# A minibinder against the ribonuclease P protein

An arginine-rich surface poses a chemical problem: its charges offer partners for acidic side chains, but they are flexible and well solvated, and a binder must also fit the nonpolar patches between them. The target here, the ribonuclease P protein component of a Bacillota bacterium, presents such a surface across helices, strands and loops.

Target sequence: MGLPREMRLRRGADYRRAFAYGRRKANRLLTLYYLKNDQRVSRVGLVLGRRVGNAVQRNKVRRRLQEILRGRWNEIKDGRDLVLVVRKEAKDADFRQLAQAVADLTARAGLTKGDQDGMDDGSLEVDGGRP

Starting binder, 65 residues: MIEVYVELRDEKGNVVGVLRLRFPSDMSIEDIMEEVLDAVEDFLDRKGKEPLSDYQIRITEVEVD

A model of the two together, with the target as the first chain:
Amino acid sequence: MGLPREMRLRRGADYRRAFAYGRRKANRLLTLYYLKNDQRVSRVGLVLGRRVGNAVQRNKVRRRLQEILRGRWNEIKDGRDLVLVVRKEAKDADFRQLAQAVADLTARAGLTKGDQDGMDDGSLEVDGGRP
Amino acid sequence: MIEVYVELRDEKGNVVGVLRLRFPSDMSIEDIMEEVLDAVEDFLDRKGKEPLSDYQIRITEVEVD
């Protein structure tokens, strides 16, 4: 099952903006580009290159990531664009490893809804430059 | 045809790579971005083993027919 249309980053301009101006976090499996949008809803794009594997392997990883994102989407702060670039090390990752990789990046990027008012809304300019 | 120009910049803003790619005009944006990122990673591998996350990726598309 793919991502709902309203969750998908669907315009080239939106991808270009994320890659050019987005903040970046990475772990072993994924690279995350993210930035605040002005759409009131968050959106995500998945980018899997041939380094991840053949078409069958890439589709398997894509479907797993889509399921993970759908299951967590209500925990993600609103108003952010996300691009997940899948690294070659994800080729043989199972569902749990991919879920952990997504959770790691969204937490480190401050994209998870918290109980704190305004603590981290993705507009922090220094999240990659912490002292 | 769509021509895609890709400029890679380091954290200081220096241009470290320029790529030019072409795609059919009816290719989906998702597929275009996947091919672009493949080309970028190939380029970075040839220049060294820096991670993708070290770079800004500036993409410009131009329809050419």

All structures and effects described here come from a computational model and remain unverified by experiment. Each design is compared with its parent, the best design so far, and its mutations are carried forward only if it improves on that parent.

## The helix and its neighbouring loop

With L37F, in the binder's first helix, the predicted interface is worse than the parent's. Phenylalanine meets the same target residues as leucine, F19, V47 and V85, so the ring may add bulk without reaching any new surface.

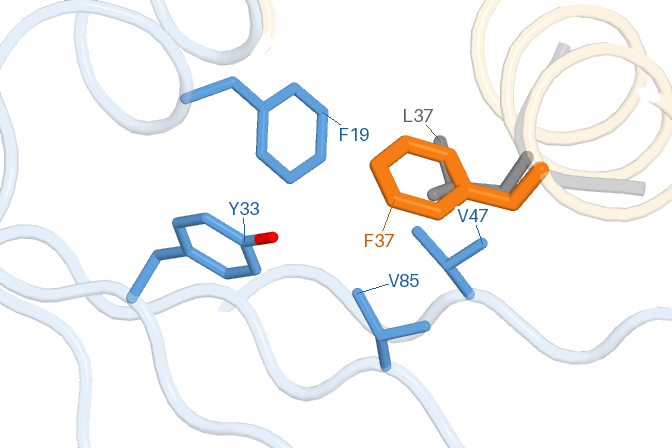
L37F beside target F19, Y33, V47 and V85, with the old side chain gray, the new one orange and target residues blue. Here and below, any dashes link polar atoms that lie close in one sampled model; the text follows the consensus of the predictions, so the two can differ.

The binder bearing I29V, D54H and Q56R is predicted to hold the target better and becomes the parent. In the helix, V29 keeps target G12 and Y15 and adds R11, while H54 in the loop only grazes target R24. On the third strand, R56 gains hydrogen bonds to the backbone of target A20 and G22, despite the like charge of R24 nearby. The individual contributions are unresolved.

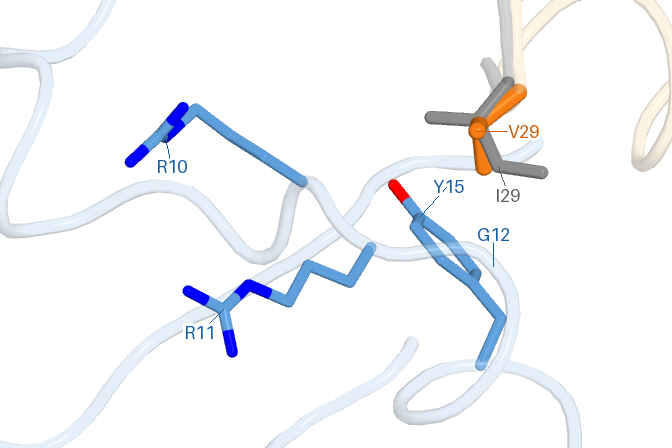
I29V with target R10, R11, G12 and Y15.

S53A likely makes a tighter binder and is retained. This loop residue keeps its backbone hydrogen bond to target R24 but stops packing against T31, and binder L52 regains contact with target V85. The smaller side chain may let the loop settle more closely.

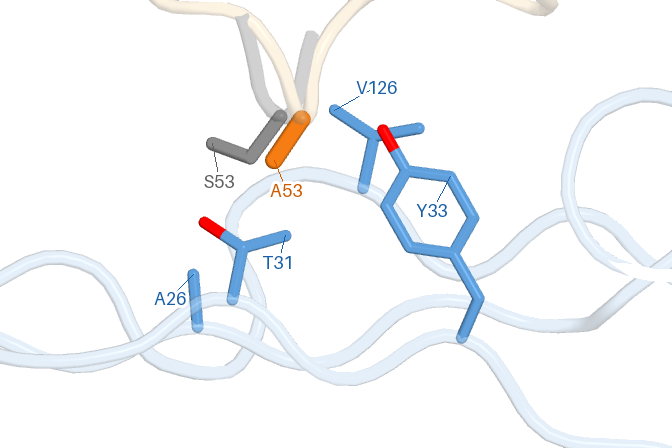
S53A with target A26, T31, Y33 and V126.

Together, L52P and A53E make the modelled binder grip much less tightly. E53 gains packing on target A26 and T31 and a salt bridge to R87, but P52 gives up V85 and only skims Y33. Lost hydrophobic contact or proline's constrained backbone may outweigh the new ion pair.

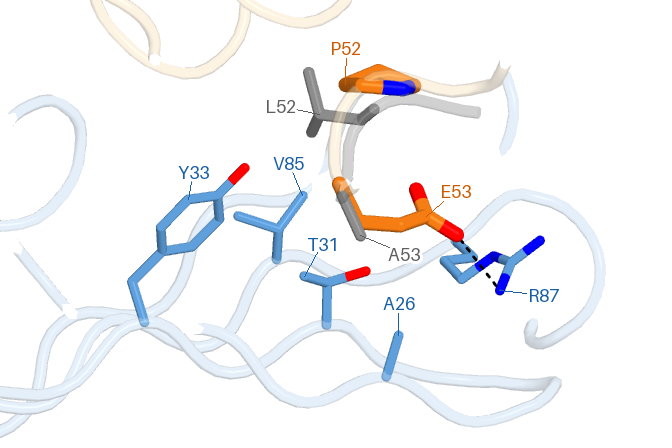
A53E and L52P with target A26, T31, Y33, V85 and R87.

There is reason to expect that V29Y, E41N and Y55I make binding much weaker. Y29 adds a hydrogen bond to target R16, and N41 and I55 keep their backbone bonds to target R51 and R24. Elsewhere, binder L37 and I57 lose interactions with target F19, and binder L52 leaves V85, suggesting a shifted fit.

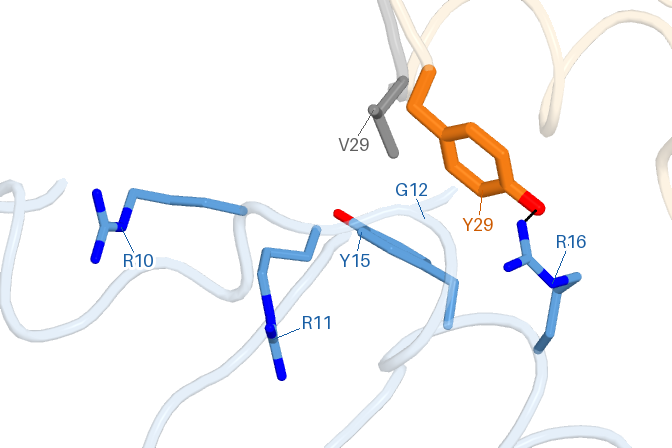
V29Y with target R10, R11, G12, Y15 and R16.

## The polar rim and the third strand

The design with E11N and D45E is predicted to bind about as tightly as the parent. In a binder loop, N11 trades a salt bridge to target R24 for a hydrogen bond, while the longer E45 in the helix reaches target K88 as well as R51. The changes may offset each other, or both may matter little.

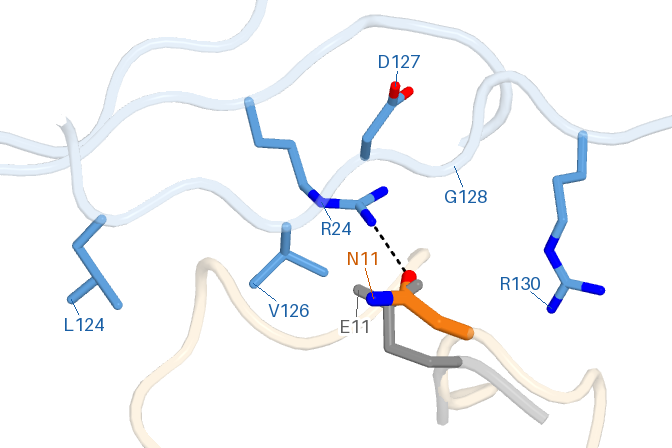
E11N with target R24, L124, V126 and D127.

For R56E and I59Y, both on the third strand, the computed interface is far worse. E56 removes a like-charge pairing with target R24 but loses the hydrogen bond to the A20 backbone. Y59 keeps target R16 and loses F19. Either loss could loosen the strand.

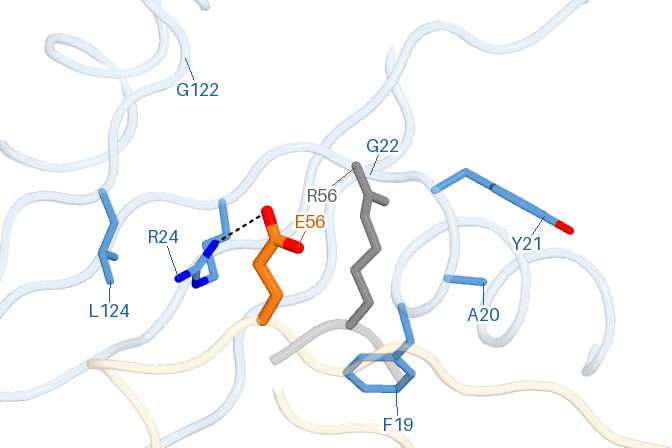
R56E with target F19, A20, G22 and R24.

The binder bearing P51Q is expected to hold about as well as the parent. Glutamine hydrogen-bonds to target R87, which the loop proline hardly reaches, but binder Y55 loses its backbone bond to target R24, with no evident net gain.

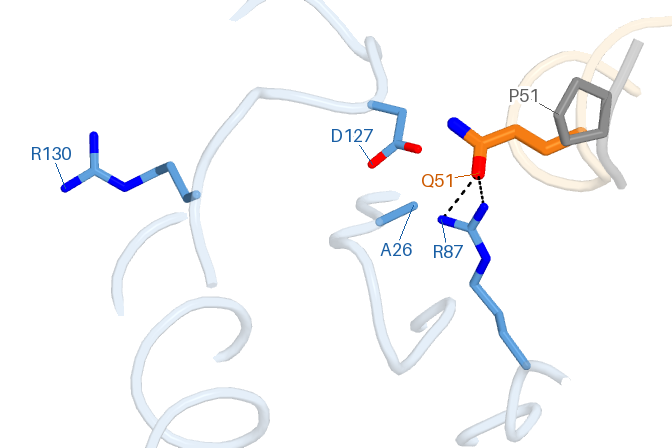
P51Q with target A26, R87, D127 and R130.

## The helix against target L48 and R62

E34F with P51S likely makes a much looser binder. The parent's E34 hydrogen-bonds to the backbone of target L48 and pairs with R62; phenylalanine can do neither and lies along target L48, G49, R50 and R58. Binder D38 also loses its bond to the target R50 backbone. S51, like proline, has little contact with target R87.

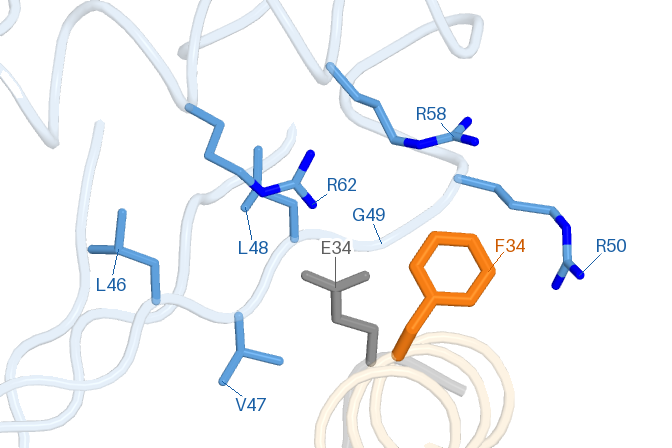
E34F with target L48, G49, R50, R58 and R62.

E34Y and E61D together make the modelled binder hold far less tightly. Y34 loses the same polar interactions, and binder D38 again comes away from target G49. On the strand, D61 keeps its salt bridge to target R16 but no longer packs against it. The two aromatic results suggest that a ring at 34 displaces the helix, although neither is tested alone.

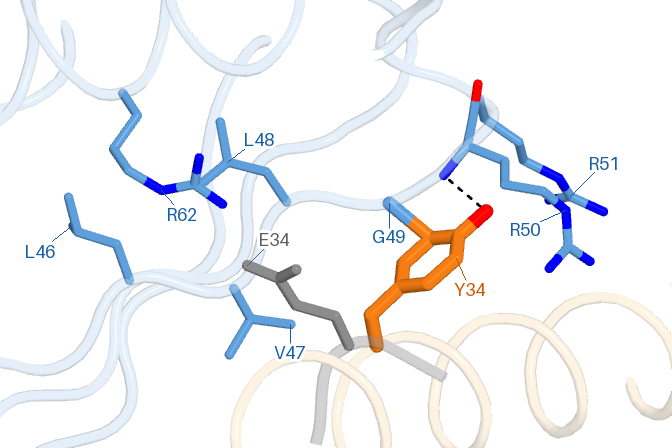
E34Y with target L48, G49, R50 and R62.

E34K and D45I are expected to make binding neither appreciably stronger nor weaker. K34 loses the bonds to target L48 and R62, touches G49 and approaches the like-charged target R58. I45 replaces a salt bridge to target R51 with packing. The contacts do not explain this tolerance, but it argues against lost charge alone as the cause of the aromatic results.

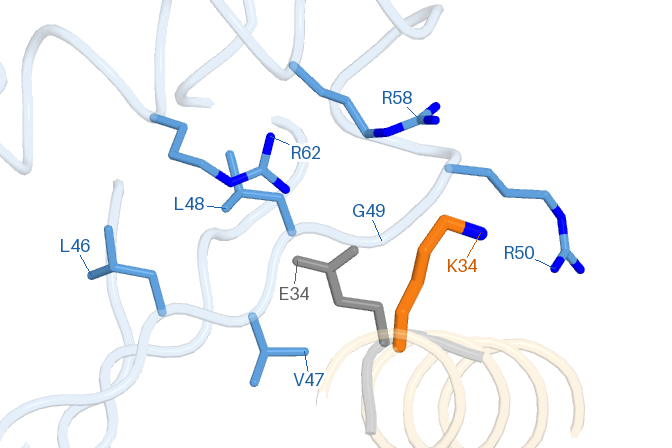
E34K with target G49, R50, R58 and R62.

The design with E34D and R58E is a tighter binder in the model and becomes the parent. The shorter D34 keeps the bonds to target L48 and R62, and binder D38 gains one to the target R51 backbone. Binder E58, on the strand, makes almost no contact but makes the binder more negative. Closer seating of the helix and better overall charge matching are both plausible.

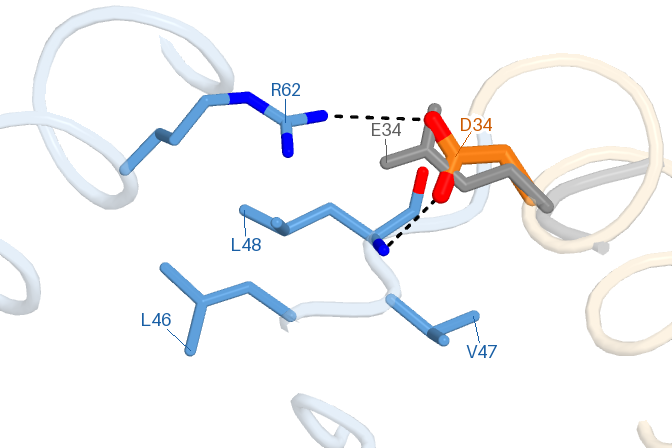
E34D with target L46, V47, L48 and R62.

## The helix against target R51 and F19

With L37F, E41D and D45E, the predicted interface is far worse than the parent's. F37 again adds no partner, D41 largely withdraws from target R51, and E45 pairs with target K88 but not R51. Binder I57 also stops packing on target F19.

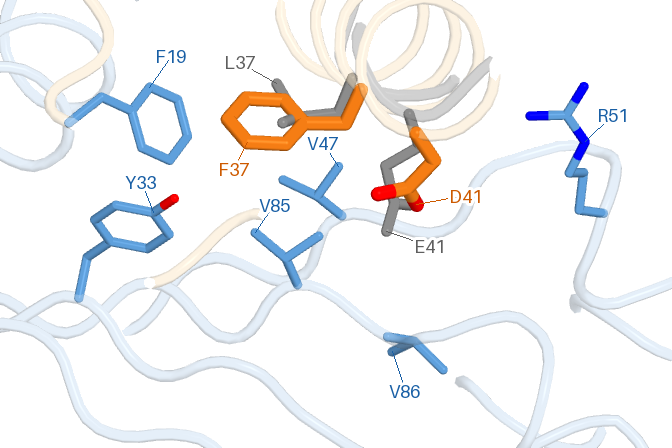
L37F and E41D with target F19, V47, R51 and V85.

The binder bearing E41D alone is predicted to hold less well. Aspartate still packs against target R51, but binder L52 loses target V85. Since the charge is unchanged, glutamate's extra length probably matters.

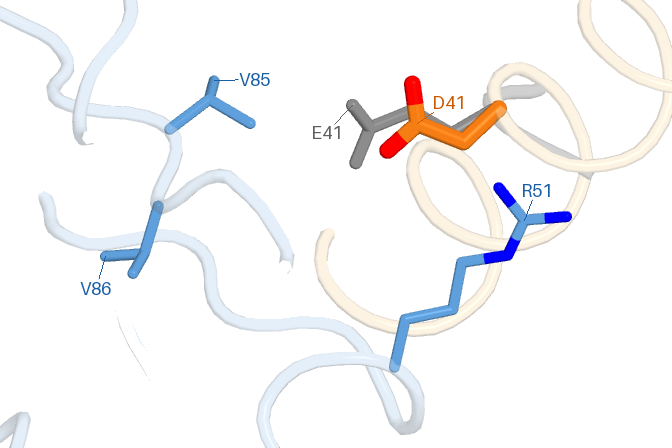
E41D with target R51, V85 and V86.

L37I with I57V likely makes a tighter binder, and both are carried forward. I37 keeps target F19 and V47 while releasing V85. V57 keeps its packing and backbone bond to target F19 but loses the bond to A20. Binder L52 gains a backbone bond to target Y33, so these compact, branched residues may let the loop seat better.

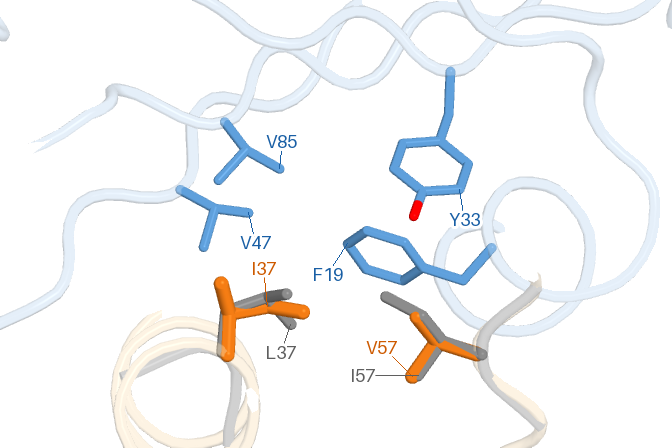
I57V and L37I with target F19, Y33, V47 and V85.

## The loop, the strand and the helix's polar face

V29T and L52M make the modelled binder grip much less tightly. The more polar T29 keeps target Y15 but loses G12. M52 moves from target V85 toward F19, binder V57 loses its packing on F19, and the loop's backbone bonds to target Y33 disappear. Methionine may compete with the strand for space.

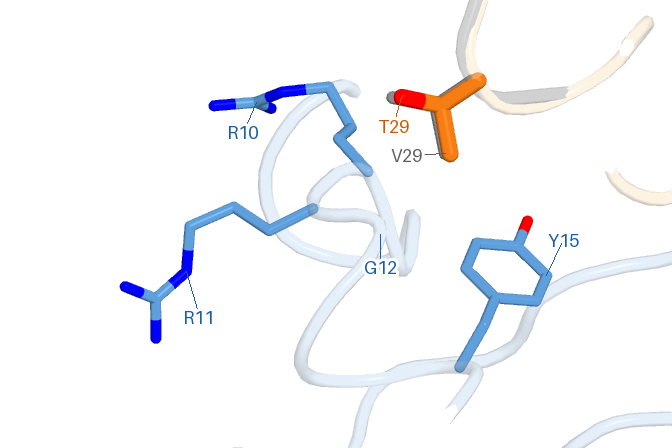
V29T with target R10, R11, G12 and Y15.

There is reason to expect that L52V and V57I make binding weaker. I57 restores the backbone bond to target A20, but V52 loses target V85 and scarcely touches Y33, and the loop's backbone bonds to Y33 are again lost. Valine appears too short for this patch, though the reversal at 57 may contribute.

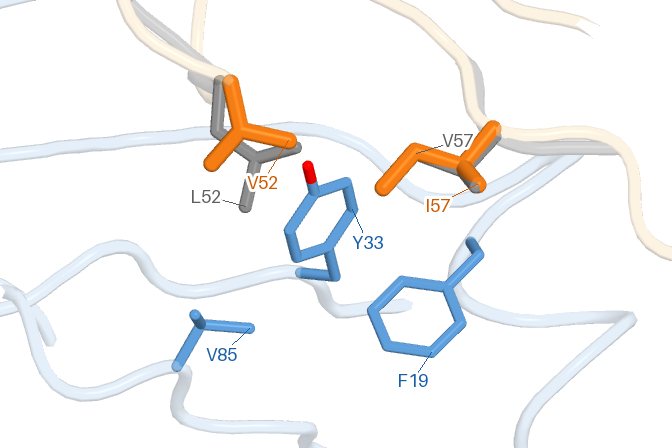
V57I and L52V with target F19, Y33 and V85.

The design with D45E and R56K is predicted to bind about as tightly as the parent. E45 again adds a salt bridge to target K88 without evident benefit. In this parent R56 only brushes target F19, A20 and R24, and lysine does the same with the same charge.

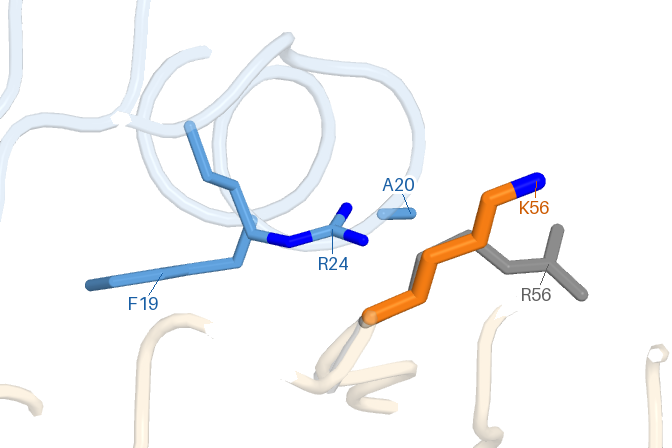
R56K with target F19, A20 and R24.

For D38N and L52F, the computed interface is far worse. Neutral N38 keeps the hydrogen bond to the target R50 backbone but loses the R50 salt bridge and the bond to the R51 backbone. F52 still packs on target Y33 and V85, yet the loop's backbone bonds to Y33 break. Lost charge, added bulk or both could be responsible.

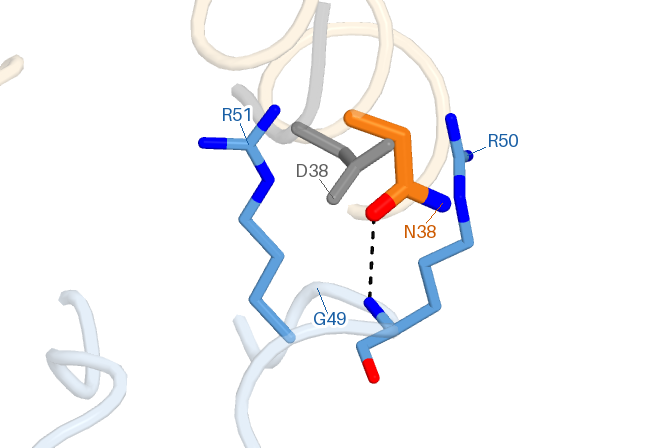
D38N with target G49, R50 and R51.

## What the site asks of a binder

The best design carries I29V, E34D, L37I, S53A, D54H, Q56R, I57V and R58E. It is predicted to bind far better than the starting binder, with a confidently modelled interface.

Final sequence: MIEVYVELRDEKGNVVGVLRLRFPSDMSVEDIMDEVIDAVEDFLDRKGKEPLAHYRVEITEVEVD

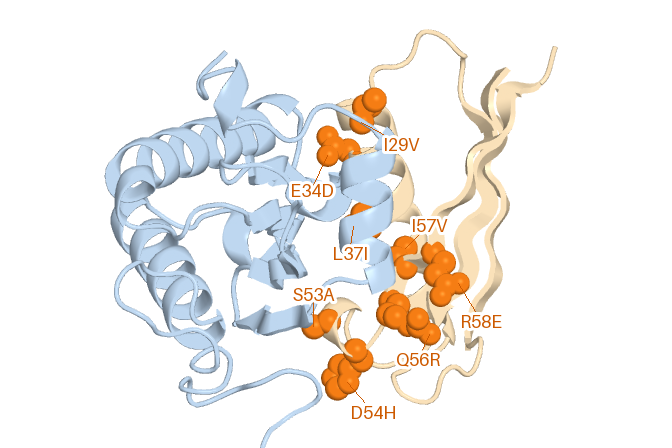
The final complex, with the target pale blue, the binder pale orange and side chains that differ from the start as orange spheres.

The predictions favor modest aliphatic side chains on the nonpolar patches: binder V29 and M33 against target Y15, and I37 and V57 against target F19, with V57 also bonding to its backbone. In the loop they favor alanine at 53 and leucine at 52, against target Y33 and V85. Every replacement of L52 accompanies weaker predicted binding, though always alongside another mutation.

Along the helix they favor acids that fit the target's backbone and arginines: D34 at target L48 and R62, D38 at R50 and R51, and the longer E41 against R51. Binder E11, E35 and E61 pair with target R24, R50 and R16, while positions 45 and 51 appear tolerant, and added polar contacts there bring no clear gain.

The predictions disfavor phenylalanine at 37 and aspartate at 41. On the evidence of combined mutations, they also argue against aromatic rings at 29, 34 and 59, and against removing the charge at 38.